Fitting a helical minibinder against a face of beta strands

Beta strands offer a binder a broad, shallow surface where aromatic rings and small hydrophobic groups sit among polar side chains. A helix lying across such a surface has to cover the greasy parts without stranding polar groups away from water. That is the problem posed by this target, a carboxypeptidase-like regulatory domain-containing protein from Burkholderiales.

The target sequence: MNRNIVQGRVLDEAGKPVAGAYVTVQADEGQVQDIASITTSEGRFRLSLPRGGFSVFATTKTGMHGMIHLSEFNVERFSPIIHLHC

The starting binder, a 94-residue minibinder: SLRALRRAADRFEDVFDDLKRLVAAEDELEDLRAFARRFRRLARELDRLLRELLRALRRFRPSSPEERREVFYYRAMIAIYRQIKREQEAKLAQ

The two are predicted to dock like this:
Amino acid sequence: MNRNIVQGRVLDEAGKPVAGAYVTVQADEGQVQDIASITTSEGRFRLSLPRGGFSVFATTKTGMHGMIHLSEFNVERFSPIIHLHC
Amino acid sequence: SLRALRRAADRFEDVFDDLKRLVAAEDELEDLRAFARRFRRLARELDRLLRELLRALRRFRPSSPEERREVFYYRAMIAIYRQIKREQEAKLAQ
Repeated sequence: MNRNIVQGRVLDEAGKPVAGAYVTVQADEGQVQDIASITTSEGRFRLSLPRGGFSVFATTKTGMHGMIHLSEFNVERFSPIIHLHC
Repeated sequence: SLRALRRAADRFEDVFDDLKRLVAAEDELEDLRAFARRFRRLARELDRLLRELLRALRRFRPSSPEERREVFYYRAMIAIYRQIKREQEAKLAQ
């Protein structure tokens, strides 16, 4: 099964890493069950995604949230950054 | 009701915080059998609390952007728990 490893970061509005954020995904097509990650103290996350495009969401208990879309053509080459907003 | 949802979510999250702390400390533990016993104990309690949380989520209809974000956070928390459980079960199968 072909899966892409995506490693990225979650930053707040000031550009500081956000630890403990919940990172989840929604596939552009089909279903994706229980692919999720928690950001490290440096705001980093790792996801193992099947082929396709995905929306990647980050959320915190304090209500910060954000998302980024990963296309099937660029998911392997970039370290996505999700910026959180209130 | 929102009060019922928050109560179920708080109960789940209290135990889930313990699970997250246990997993974060895995590399520091000398006894993998003790780790597995602690993990299984917490997972059993979380599965019980998850049934209540899912019931509350099914009954609740958010009526504001803030409430929709709160529900989204709870569903994200559930997804994280299920991912952690799957990862740990795969390790134990080795």

Every structure here is modelled, and every verdict on binding is a prediction drawn from those models, not a measurement.

The binder meets the target mainly through its third helix. From the first helix, Glu13 forms a salt bridge with target Lys61, and Lys20 hydrogen-bonds to target Tyr22. Each design below makes a substitution in the baseline, meaning the best binder so far.

Binder Lys91, late in the third helix, has no steady contact with the target. Is predicted binding better after Lys91Asp, or not?

Result: Better, yes. Asp91 makes no steady contact either, so the contacts do not explain the gain. The swap reduces the binder's positive charge, which might matter indirectly. Lys91Asp joins the baseline.

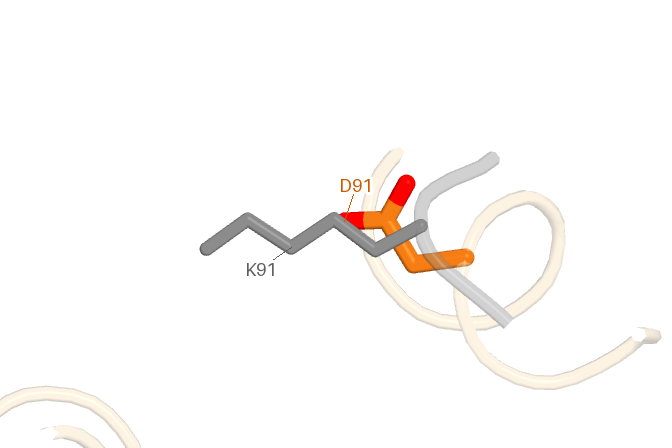
Lys91Asp, with the old side chain in gray and the new in orange; target residues, blue in these close-ups, are too distant to appear. The close-ups each come from a single predicted structure, whose polar contacts are dashed; the discussion ignores those that don't recur across predictions.

Binder Pro65, early in the third helix, also makes no lasting contact. Is the Pro65Ala variant expected to be a stronger or weaker binder than the baseline?

Result: Neither, about on par in the model. Ala65 stays clear of the target too, and proline's rigid ring seems dispensable here. The baseline keeps Pro65.

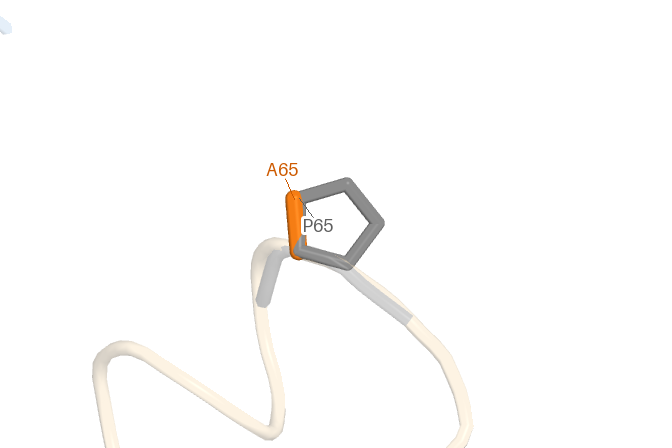
Pro65Ala, with no target residue near enough to draw.

The binder's Ala36 lies in the second helix, outside the interface. How does Ala36Gly change predicted affinity?

Result: Probably leaves it unchanged. Gly36 does not engage the target, though binder Arg82 gains a salt bridge with target Asp34. Glycine tends to loosen helices, but no net cost shows. The substitution is not kept.

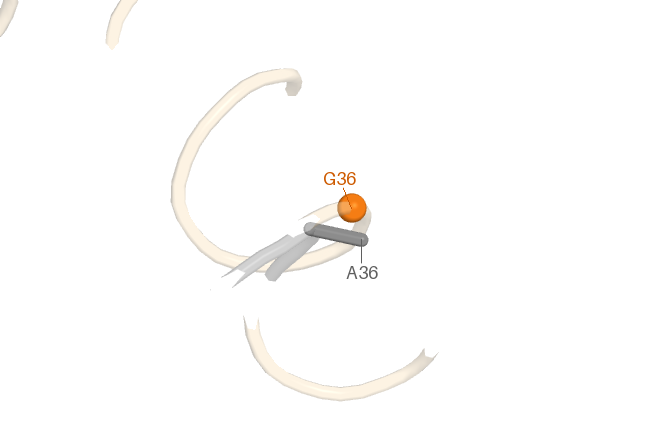
Ala36Gly in the binder, with no target residue in range.

Binder Arg82, on the third helix, rests against Asp34 in a target loop. In which direction does Arg82Lys shift predicted affinity?

Result: Neither direction; affinity is likely unchanged. Lys82 also lies against Asp34, while binder Lys20 loses touch with target Ile38. Either long, positive side chain seems to suit this acidic neighbor. Arg82 stays.

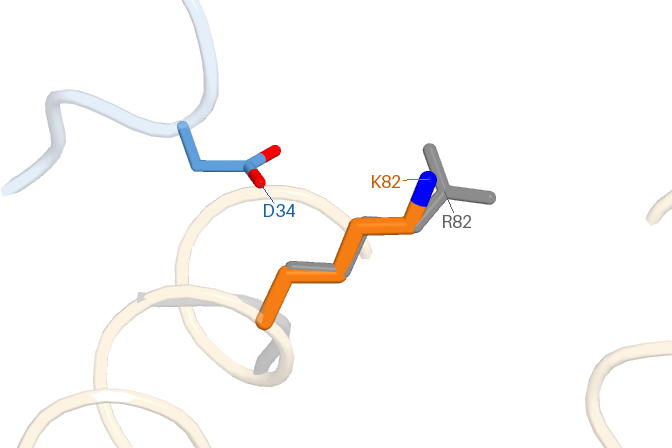
Arg82Lys beside target Asp34.

Binder Tyr73, also on the third helix, lies across target Tyr22, Thr59, Thr60 and Lys61. Is modelled binding better after Tyr73Ser, or not?

Result: Not. It is predicted to be far worse, and the model no longer places the binder reliably. Serine keeps a hydroxyl but has nothing like tyrosine's reach, so it presumably leaves this patch uncovered. Tyr73 stays.

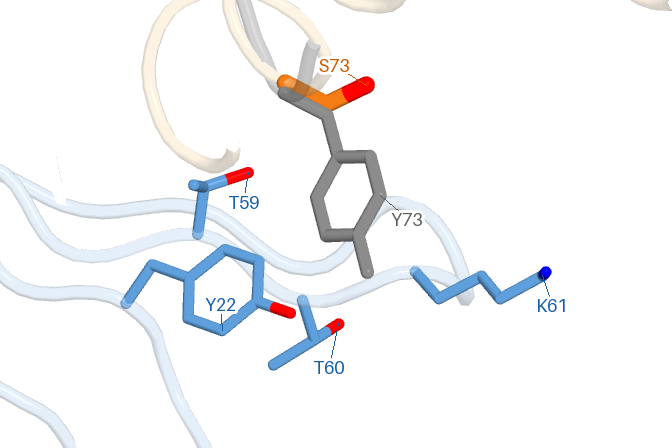
Tyr73Ser laid onto the earlier design's pose, with target Tyr22, Thr59, Thr60 and Lys61.

Further along that helix, binder Ile80 touches target Tyr22, Ala36, Ser37 and Ile38. Is the Ile80Gln variant predicted to bind more strongly or more weakly than the baseline?

Result: Much more weakly, with no dependable docked arrangement. A likely reason is that glutamine pushes a long side chain with a polar amide into a largely hydrophobic spot, where little can replace the water it gives up. The baseline is unchanged.

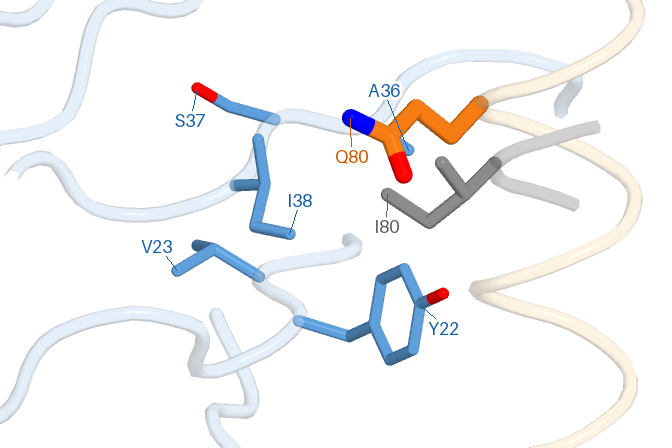
Ile80Gln near target Tyr22, Val23, Ala36, Ser37 and Ile38.

Binder Ala76, a helical turn from Tyr73, sits against target Tyr22. How does Ala76Leu change computed affinity?

Result: Probably lowers it sharply, and the binder's placement becomes uncertain. Leucine is hydrophobic enough, but there may be room for little more than a methyl group between helix and target. Ala76 is retained.

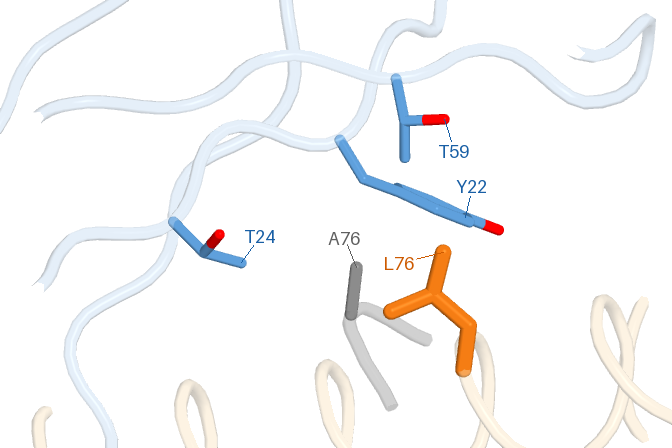
Ala76Leu with target Tyr22, Thr24 and Thr59.

Binder Arg69, toward the start of the third helix, leans on target His65 and hydrogen-bonds to it. Which way does Arg69Tyr move predicted affinity?

Result: Downward; affinity likely drops a long way. Tyr69 still touches His65 but loses the hydrogen bond, and a new one from binder Gln83 to the backbone of target Ala36 does not compensate. A stiff ring probably cannot position a polar group as flexible arginine can. Arg69 stays.

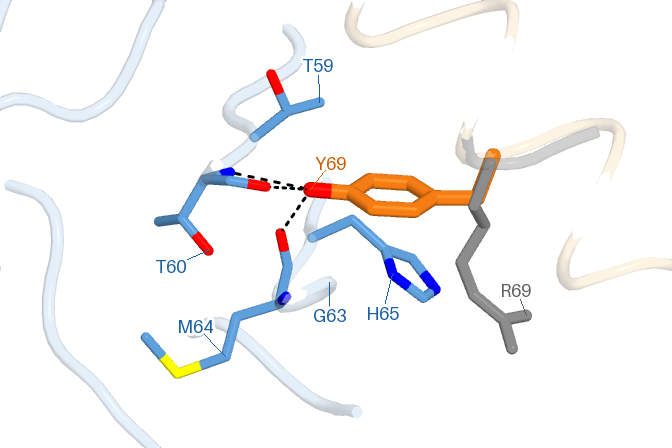
Arg69Tyr near target Thr59, Thr60, Gly63, Met64 and His65.

One turn on, binder Phe72 covers the target's strand residues Phe57 and Thr59. Is binding expected to be better after Phe72Gln, or not?

Result: Not. The prediction is worse. Gln72 holds no steady contact, and binder Ile80 slips away from target Ser37. A polar amide is apparently a poor replacement for a nonpolar ring beside Phe57. Phe72 is kept.

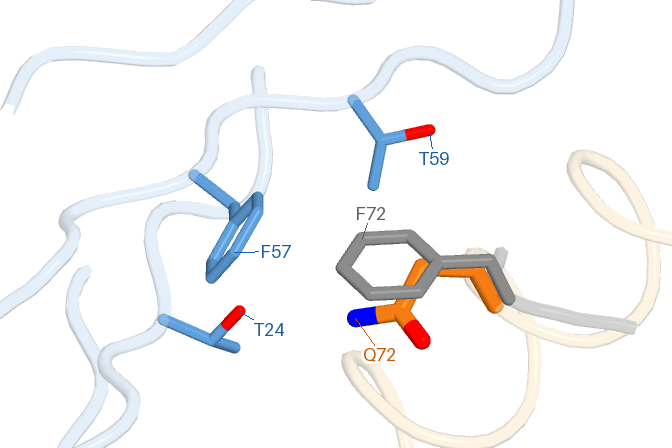
Phe72Gln with target Thr24, Phe57 and Thr59.

Starting again from the phenylalanine on target Phe57 and Thr59, is the Phe72Tyr variant a stronger or weaker binder than the baseline in the model?

Result: Weaker, by prediction. Tyr72 keeps those contacts, reaches target Thr24 and hydrogen-bonds to it. Binder Gln83 also bonds to the backbone of target Ala36, while Ile80 loses target Ser37. The hydroxyl may cost more to bury than its bond repays, or it may nudge the helix. Extra hydrogen bonds do not guarantee a gain, and Phe72 remains.

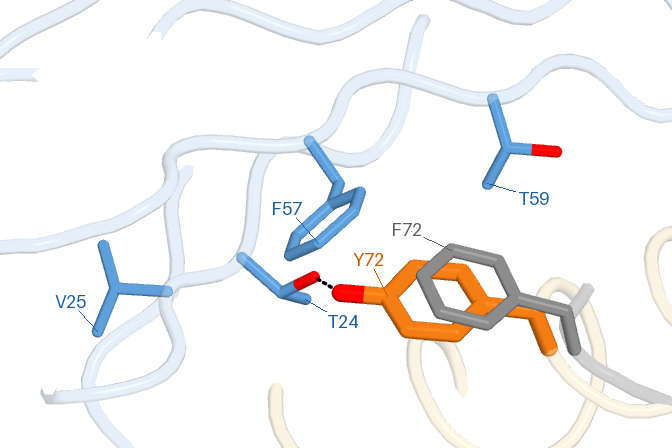
Phe72Tyr with target Thr24, Val25, Phe57 and Thr59.

Binder Met77, next to Ala76, also touches target Tyr22. How does Met77Tyr change expected affinity?

Result: Probably lowers it greatly, and the model cannot settle on a trustworthy complex. Methionine can bend around a neighboring ring, whereas a bulky, rigid tyrosine may crowd it. Met77 stays.

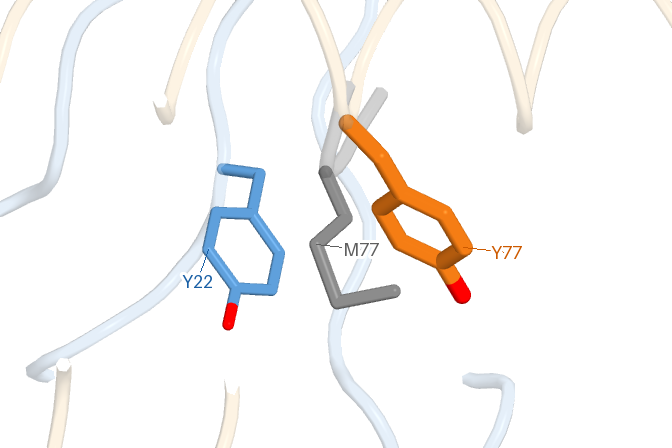
Met77Tyr beside target Tyr22.

Back at binder Arg69, which touches and hydrogen-bonds to target His65, in which direction does Arg69Met shift modelled affinity?

Result: Downward; affinity likely drops, though less drastically than with tyrosine. Met69 keeps the contact without the hydrogen bond. Together, these variants suggest that flexibility helps but arginine's charged, hydrogen-bonding tip matters too. The baseline keeps Arg69.

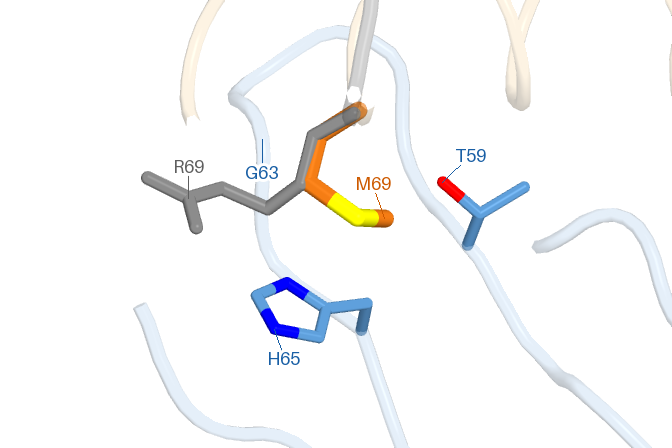
Arg69Met with target Thr59, Gly63 and His65.

Binder Gln83, on the third helix, only grazes target Asp34, Ile35 and Ala36. Is predicted binding better after Gln83Arg, or not?

Result: Not better; essentially unchanged. Arg83 settles against Asp34, while binder Lys20 loses contact with target Ile38. With binder Arg82 and Arg86 already near that aspartate, another positive charge may add little. Gln83 stays.

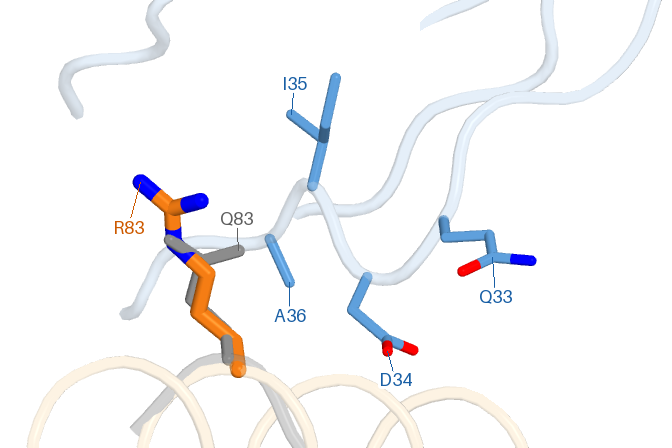
Gln83Arg near target Gln33, Asp34, Ile35 and Ala36.

Binder Tyr73 spans target Tyr22, Thr59, Thr60 and Lys61. Is the Tyr73Trp variant computed to be a stronger or weaker binder than the baseline?

Result: Far weaker, in the prediction. Trp73 touches the same residues and binder Arg82 gains a salt bridge with target Asp34, but binder Glu13 no longer rests against Lys61. The contacts explain little of so large a drop; perhaps the wider ring fits poorly and disturbs its neighbors. Tyr73 is retained.

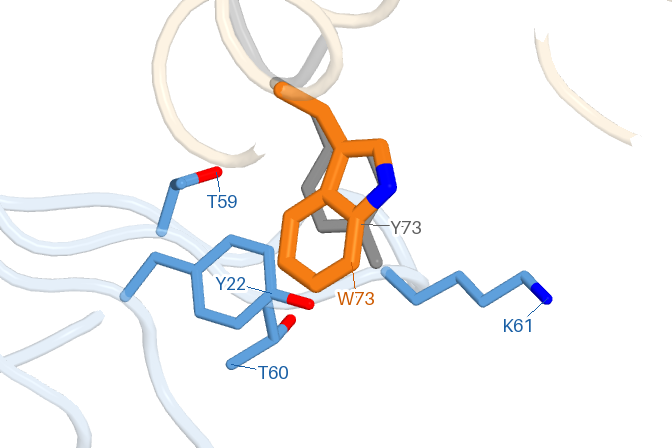
Tyr73Trp with target Tyr22, Thr59, Thr60 and Lys61.

From the same tyrosine, with the same contacts, how does Tyr73Ile change predicted affinity?

Result: Probably lowers it steeply. Ile73 touches target Tyr22, Thr59 and Lys61 but misses Thr60. Binder Arg82 gains its salt bridge with target Asp34, yet the first helix suffers: Glu13 stops resting on Lys61, and Lys20 loses both its hydrogen bond to Tyr22 and its contact with target Ile38. Given the serine and tryptophan results, the site seems to want tyrosine's particular shape, and possibly its hydroxyl. Tyr73 stays.

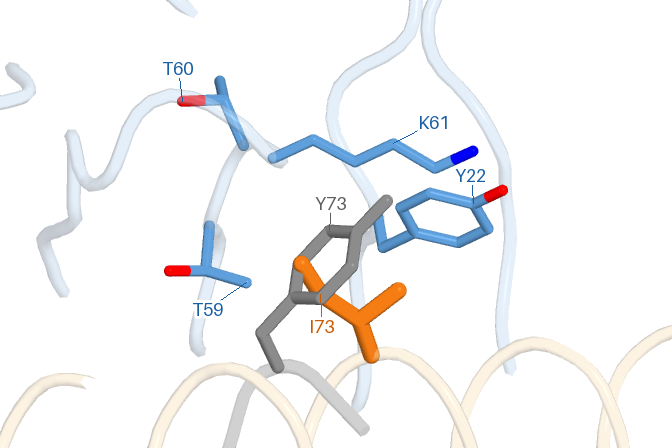
Tyr73Ile with target Tyr22, Thr59, Thr60 and Lys61.

Binder Ile80 lies against target Tyr22, Ala36, Ser37 and Ile38. Which way does Ile80Ala move expected affinity?

Result: Upward; affinity likely rises. Ala80 touches only Tyr22 and Ile38, but binder Gln83 now rests on target Ala36 and hydrogen-bonds to its backbone, and Arg82 forms the salt bridge with target Asp34. A small nonpolar side chain may let this stretch of helix sit closer. Those polar bonds also appear in variants that fare worse, so they are unlikely to be the whole explanation. Ile80Ala joins the baseline.

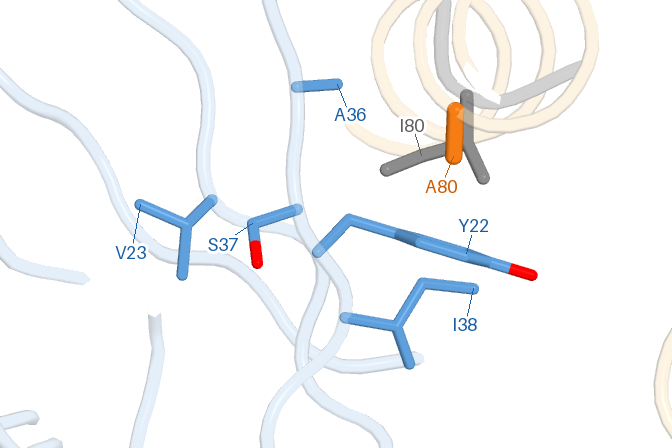
Ile80Ala near target Tyr22, Val23, Ala36, Ser37 and Ile38.

The best design overall is Lys91Asp/Ile80Ala. It is predicted to bind far better than the starting binder, with a confidently modelled interface.

Its sequence: SLRALRRAADRFEDVFDDLKRLVAAEDELEDLRAFARRFRRLARELDRLLRELLRALRRFRPSSPEERREVFYYRAMIAAYRQIKREQEADLAQ

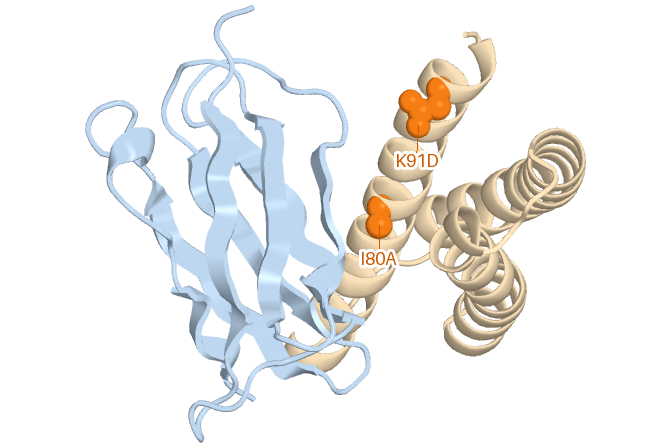
The final complex, with the target in pale blue, the binder in pale orange and the side chains changed by Lys91Asp/Ile80Ala as orange spheres.

The predictions favor a close fit around target Tyr22, which in the final model is met by binder Phe16, Lys20, Tyr73, Ala76, Met77 and Ala80. That means tyrosine at binder position 73, flexible methionine at 77 and small, nonpolar alanine at 76 and 80. Binder position 72 does best with a plain phenyl ring over target Phe57 and Thr59.

Around this core, the models favor arginine at binder position 69 beside target His65, although their hydrogen bond is absent from the final model. Binder Glu13 pairs with target Lys61, Gln83 and Arg86 hydrogen-bond to the target backbone, and either arginine or lysine serves at 82 near target Asp34. Aspartate is preferred to lysine at binder position 91, for reasons the contacts do not reveal.

The predictions advise against extra bulk at binder positions 76 and 77, polar groups at 72 and 80, and trading away Tyr73 or Arg69. On this surface, a snug fit appears to count for more than added contacts.